Substitutions in a minibinder against a HicA family toxin

The target is a type II toxin-antitoxin system HicA family toxin from a Nitrospirota bacterium.

Target sequence: MAKLRDLLAFLRAKGWSEYRHENGSHRVWGHPDGRQITIAIHPGKEIDRPTLAKILKQAGYSLKEFWNR

Starting minibinder sequence: SKEIKKLEKEFIKVIKDDLEKNGLKKLAKEIKKEFEKEAKGVKSAAEAFKLFTKIMAKVFSKLSSKAKDTLFPIMRKLRRMMS

Predicted structure:
Amino acid sequence: MAKLRDLLAFLRAKGWSEYRHENGSHRVWGHPDGRQITIAIHPGKEIDRPTLAKILKQAGYSLKEFWNR
Amino acid sequence: SKEIKKLEKEFIKVIKDDLEKNGLKKLAKEIKKEFEKEAKGVKSAAEAFKLFTKIMAKVFSKLSSKAKDTLFPIMRKLRRMMS
């Protein structure tokens, strides 16, 4: 399990930021190199390991990189 | 290379105009000057992509979401032209 704030801080440290809020729980994050990912996150929940791995993989990172931050 | 020059003009215009709307006229002028100077040496899509990414990284947090919506397709087009 991981806290939402830690994931978002990790992504921001890698150059990502949220720039659009979709309907529901979907948030669009973009990188200066033109990549975009959509994250479905519910506020107030910790993130289970499969969901964390999926988001990191979409952004191009591993769980190991996240845990070794 | 005519397509790359078209993308260069679109890219910097969107950035400059958005920064000015956000009250960042000094930054807009500095970024435009830097981009135009470096763009003179750009000969390939790969070189253009590196330059555009460098500029994007400098201003990314200050750009509006609307400007990013216009800029992301430009970045994706350059990426496709590299392959």
């Amino acid at each position: 399990m991981a806290k939402l704030r830690d994931l978002l801080a990790f992504l921001r440290a890698k150059g990502w930021s949220e720039y659009r809020h979709e309907n529901g729980s979907h948030r669009v994050w973009g990188h200066p190199d033109g990549r975009q990912i959509t994250i479905a996150i519910h506020p107030g929940k910790e993130i289970d390991r499969p969901t964390l791995a999926k988001i990191l993989k979409q952004a191009g990172y591993s769980l190991k990189e996240f845990w070794n931050r | 290379s005519k397509e790359i020059k078209k993308l260069e003009k679109e890219f910097i215009k969107v950035i400059k105009d958005d920064l000015e709307k956000n009250g960042l006229k000094k930054l807009a002028k500095e970024i435009k000057k830097e981009f135009e100077k470096e763009a003179k040496g750009v000969k390939s899509a790969a070189e253009a992509f590196k330059l555009f990414t460098k500029i994007m990284a400098k201003v990314f947090s200050k750009l509006s979401s609307k400007a990013k919506d216009t800029l992301f397709p430009i970045m994706r087009k350059l990426r496709r032209m590299m392959s």

All structures and changes in binding described here are computed predictions, and none has been checked by experiment.

Round 1 makes the substitution A57F in helix 3 of the binder, and computed binding is essentially unchanged. The alanine rests against P32, in a loop of the target, and the phenylalanine keeps that contact while also reaching target H31. The extra contact brings no evident benefit, so the starting sequence remains the working design.

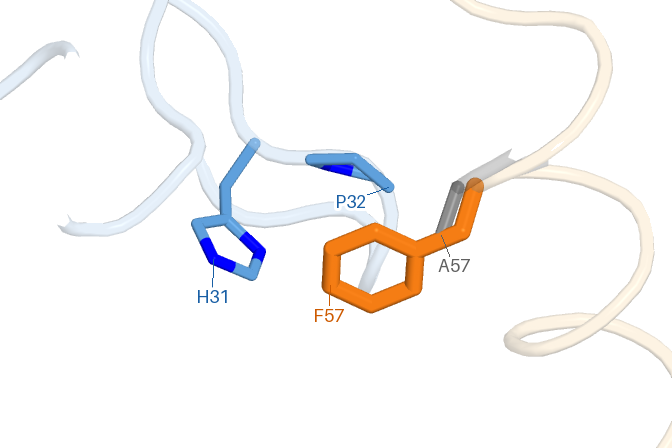
A57F beside target H31 and P32, with the old side chain in gray, the new one in orange and target residues in blue. Throughout, dashed lines are the polar contacts of just the one model drawn; the description keeps to bonds found in a majority of the models.

Round 2 introduces K68E in helix 4, and the variant scores far below the working design. K68 lies against target Y19, whereas the glutamate variant cannot be placed on the target with confidence. Lysine probably covers the aromatic ring with the hydrocarbon part of its side chain. Glutamate offers less of that surface and puts a negative charge next to the binder's own D69. The lysine stays.

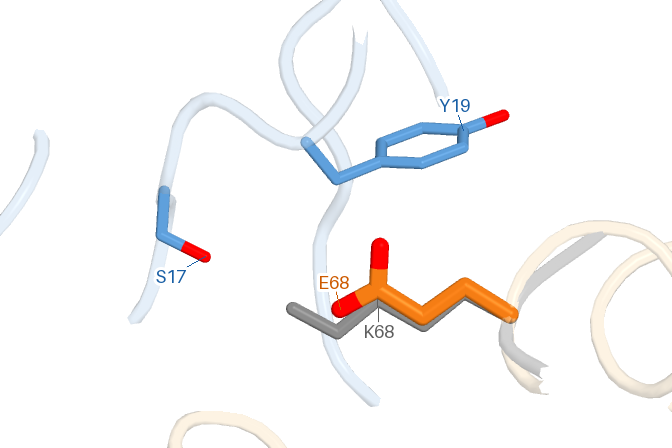
K68E near target S17 and Y19, with the variant laid onto the earlier design's pose.

Round 3 combines A57G, D69N and F72N, which are predicted to impair binding severely. In the working design, A57 touches target P32, D69 forms a hydrogen bond to target Y19 and a salt bridge with R20, and F72 spreads across target Y19, G30, G34 and Q36. No reliable complex emerges for the variant, and it is discarded. Losing the charge, losing the ring or loosening helix 3 with glycine could each be responsible.

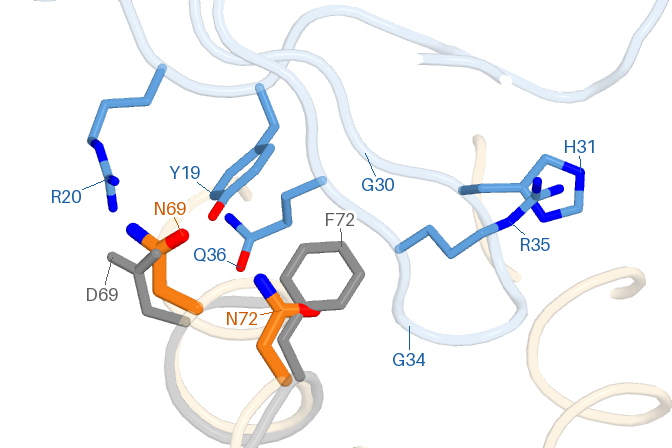
F72N and D69N overlaid on the earlier pose, with target residues including Y19, R20, G30, G34 and Q36.

In round 4, A57K is computed to be favorable. Lysine packs against target P32 just as alanine does, so the contacts do not explain the gain. A positive charge may suit a loop that also carries the acidic target residue D33, although the lysine makes no salt bridge in the model. K57 enters the working design.

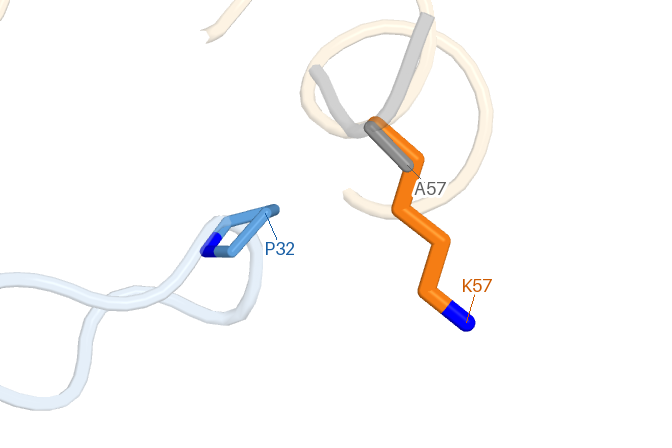
A57K next to target P32.

Round 5 makes S65P in helix 4, and computed binding goes up. Both serine and proline sit against target Y19. The nonpolar proline ring may be a better partner for tyrosine than a small polar side chain, and its rigidity may steady this part of the binder. P65 is carried forward.

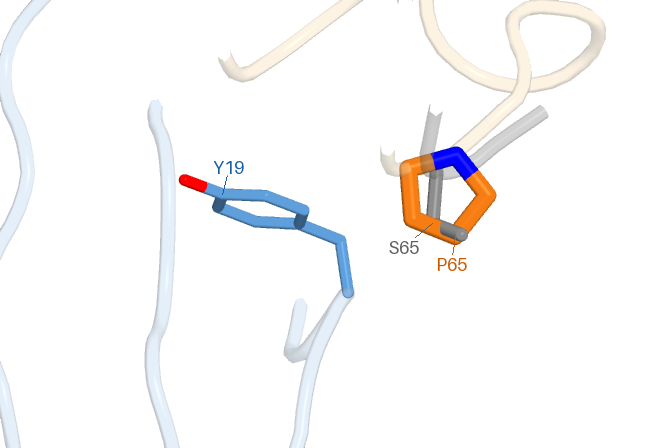
S65P next to target Y19.

With L27F in round 6, the variant scores about level with the working design. This helix 2 position makes no lasting contact with the target as either leucine or phenylalanine, which fits the neutral result. L27 is retained.

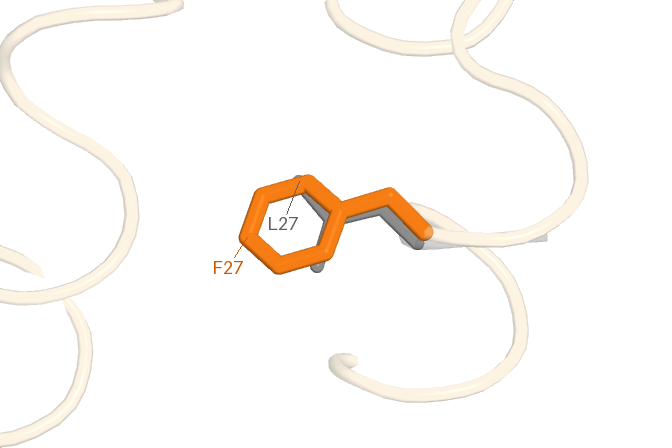
L27F, with no target residue close enough to be drawn.

Round 7 brings together K5R, F49H and K68L, and the variant outperforms the working design in silico. Position 5, in helix 1, has no stable target contact before or after. In helix 3, histidine preserves the packing of F49 against target D33 and adds a hydrogen bond to that residue's backbone. Leucine takes over the contact of K68 with target Y19, consistent with a need there for nonpolar surface more than for positive charge.

Elsewhere, binder F60 gains contact with target S17 and binder P65 with target R20, while binder R79 packs against target R35 and loses its salt bridge with D33. The new hydrogen bond and the leucine are both plausible contributors, but neither is tested alone. All three substitutions join the working design.

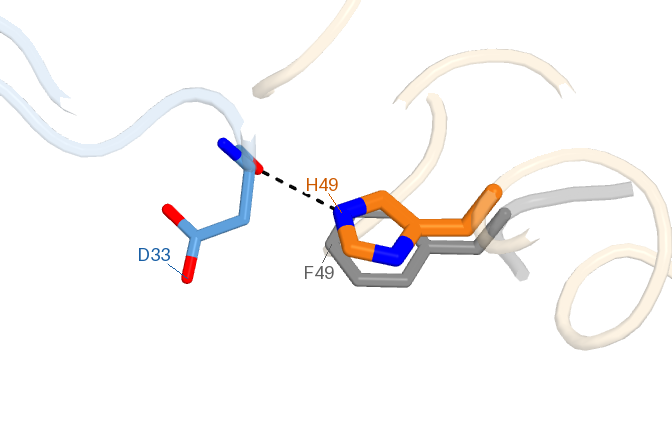
F49H beside target D33.

Round 8 applies T53H, F60N and F72S, and computed binding goes down sharply. Beforehand, T53 touches target P32 and D33, F60 covers target S17, Y19, G30 and P32, and F72 lies over the neighboring strand surface. The variant has no dependable binding geometry and is dropped. Target G30 and G34 lack side chains, so they probably leave space that large binder residues fill and small polar ones cannot. The part played by T53H remains unknown.

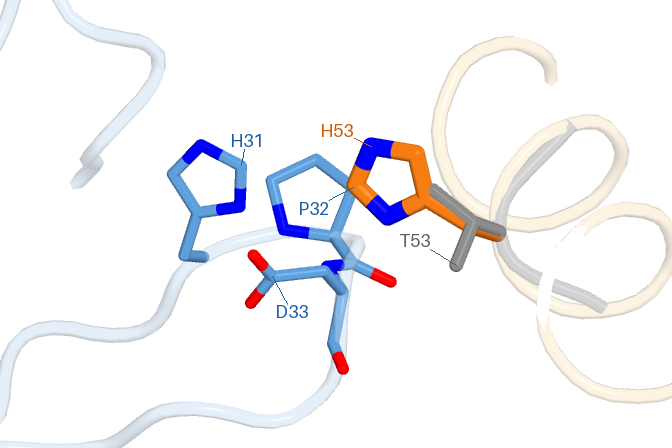
T53H superimposed on the earlier pose, near target H31, P32 and D33.

In round 9, A28G, F60M and T70K together are predicted to leave binding about the same. Positions 28 and 70, in helices 2 and 4, do not engage the target steadily in either form. Methionine at 60 keeps the contacts with target G30 and P32, gives up S17 and Y19, and picks up H31. None of these substitutions is adopted.

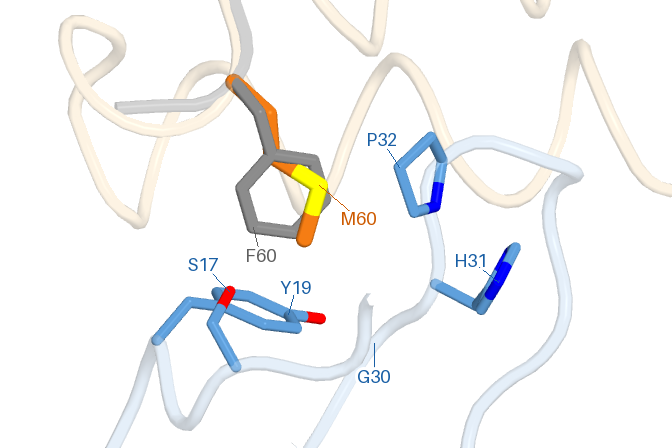
F60M among target S17, Y19, G30, H31 and P32.

Round 10 changes helix 4 with D69H, M75A and R76Y, a set computed to be strongly unfavorable. It replaces the aspartate that bonds to target Y19 and R20, the methionine that lies on target D33 and G34, and the arginine that hydrogen-bonds to target Q36. The variant's placement is too uncertain for new contacts to be read. Lost polar pairing and lost packing may both matter, and the working design stands.

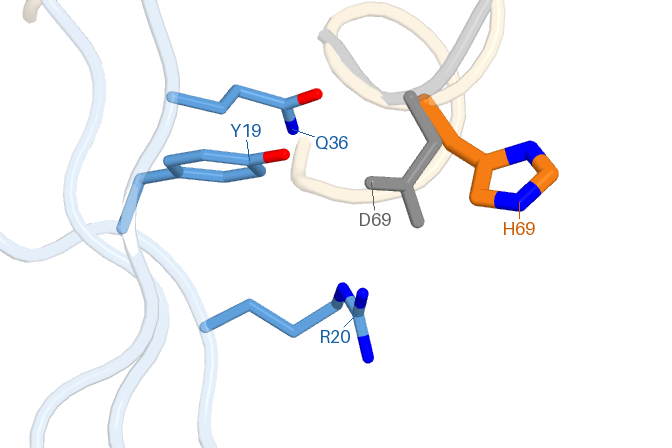
D69H laid onto the earlier pose, with target Y19, R20 and Q36.

Round 11 tests F60M alone, and computed binding holds steady. As in round 9, methionine contacts target G30, H31 and P32, where phenylalanine contacts S17, Y19, G30 and P32. A flexible hydrophobic side chain can apparently stand in for the ring, perhaps because G30 and P32 stay covered. With no advantage to the change, F60 remains.

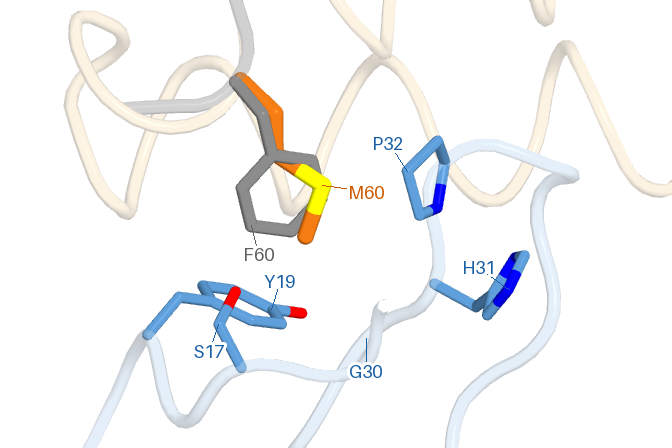
F60M as a single substitution, with target S17, Y19, G30, H31 and P32.

The round 12 variant, carrying L68Y, F72M and M75S, underperforms in silico by a wide margin. L68 rests on target Y19, F72 spans the strands from Y19 to Q36, and M75 covers target D33 and G34, but the altered binder finds no convincing position on this surface. Tyrosine may crowd position 68, methionine may fail to replace the flat ring at 72, or serine may leave a gap at 75. The set is not kept.

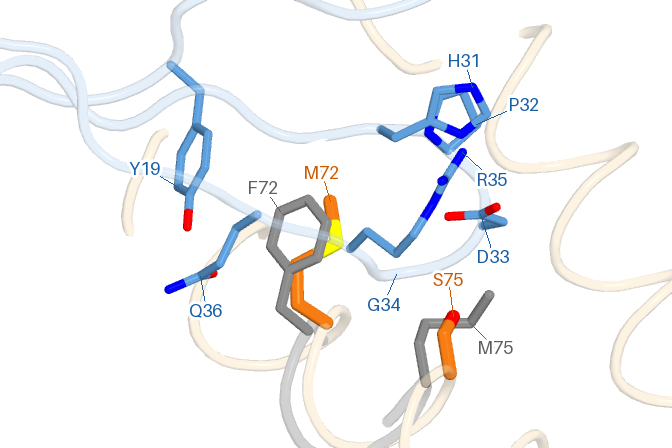
F72M and M75S with target Y19 and the stretch from H31 to Q36.

Round 13 introduces M56K, F60L and M75E, and the result scores far below the working design. Binder M56 and F60 both touch target P32, and M75 sits on target D33 and G34. No trustworthy model of the new complex is obtained. Charged groups may be costly at these packed positions, particularly a glutamate facing the acidic D33, although the smaller leucine could also contribute. The working design is unchanged.

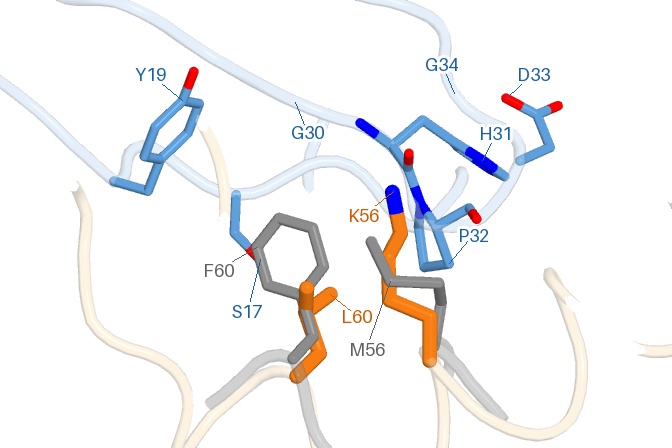
F60L and M56K overlaid on the earlier pose, with target S17, Y19 and G30 through G34.

Round 14 makes T53Y, F60Y and M75F, which are predicted to improve binding. Y53 keeps the threonine's contacts with target P32 and D33, and F75 keeps the methionine's with target D33 and G34. Y60 packs against target G30, H31 and P32 and forms a hydrogen bond to the backbone of G30, something a phenylalanine side chain cannot do.

Nearby, binder R79 gains a hydrogen bond to the backbone of target G34, and its charge is no longer close to that of target R35. Binder H49 and K57 lose their packing on target D33 and P32, respectively. Broader aromatic cover and the new backbone bonds probably outweigh these losses, though no single substitution can take the credit. All three are carried forward.

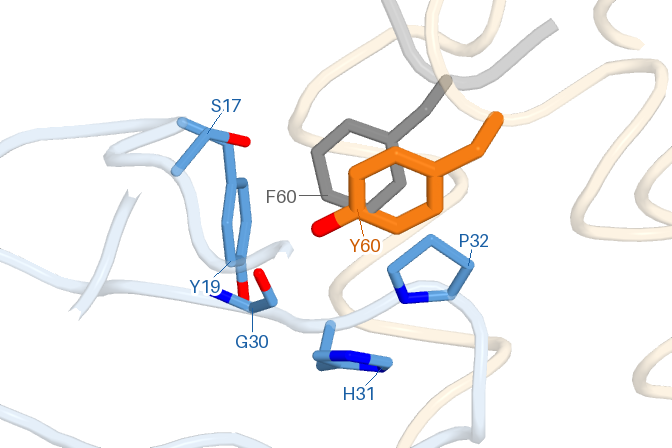
F60Y among target S17, Y19, G30, H31 and P32.

In round 15, M56Y sends computed binding steeply down. Methionine packs against target P32, while the tyrosine variant has no well-defined bound arrangement. With binder Y53 and Y60 already on the same proline, there may be room for a flexible chain but not for another rigid ring. M56 stays.

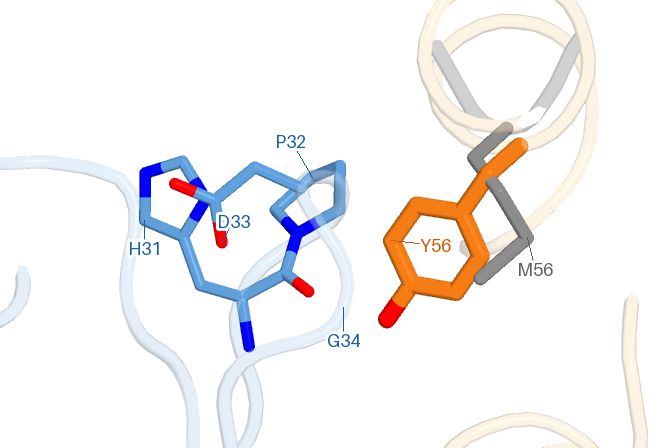
M56Y superimposed on the earlier pose, near target H31, P32, D33 and G34.

Round 16 combines Y53L, D69L and R76Q and is computed to be highly unfavorable. It removes the ring over target P32 and D33, the carboxylate paired with target Y19 and R20, and the arginine that reaches target Q36. What replaces these contacts is unclear, because the complex cannot be modelled with confidence. Leucine cannot make the polar bonds of D69, and glutamine may be too short at 76, but the effects are not separated. The variant is set aside.

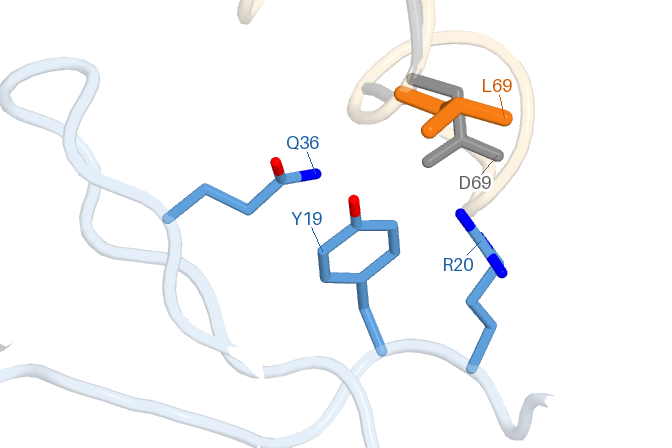
D69L laid onto the earlier pose, with target Y19, R20 and Q36.

The best design is the one from round 14, which carries K5R, F49H, T53Y, A57K, F60Y, S65P, K68L and M75F. It scores far above the starting design in computed binding, and its interface is predicted with confidence.

Final sequence: SKEIRKLEKEFIKVIKDDLEKNGLKKLAKEIKKEFEKEAKGVKSAAEAHKLFYKIMKKVYSKLSPKALDTLFPIFRKLRRMMS

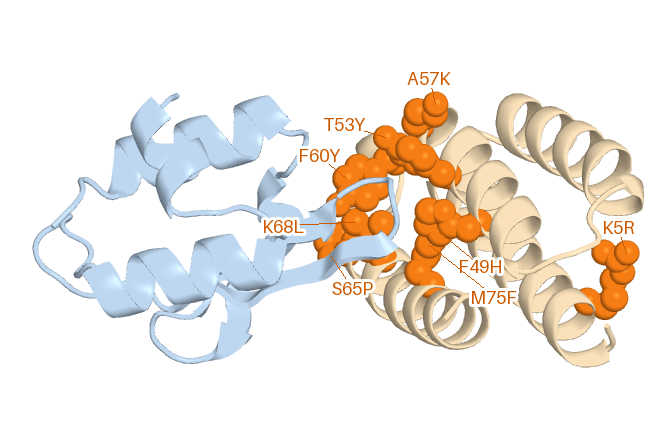
The final complex, with the target in pale blue, the binder in pale orange and the side chains that differ from the start as orange spheres.

The predictions favor a binder whose helices 3 and 4 cover the target's P32–D33 loop and the adjoining strands. On helix 3, they favor histidine at 49 and tyrosine at 60, which hydrogen-bond to the target backbone at D33 and G30, along with tyrosine at 53 and methionine at 56 against target P32. Methionine does about as well as phenylalanine at 60. Lysine at 57 is favorable when introduced, although its contact does not persist.

On helix 4, the predictions favor proline at 65 and leucine at 68 against target Y19, aspartate at 69 to pair with target Y19 and R20, and phenylalanines at 72 and 75 over the surface around target G34. Arginines at 76 and 79 supply hydrogen bonds to target Q36 and the G34 backbone. The clearest things to avoid are glutamate at 68 and tyrosine at 56, each predicted to impair binding greatly on its own. Evidence from combined substitutions also argues against replacing D69, F72 or R76, against small or charged residues at 75, and against small polar residues at 60.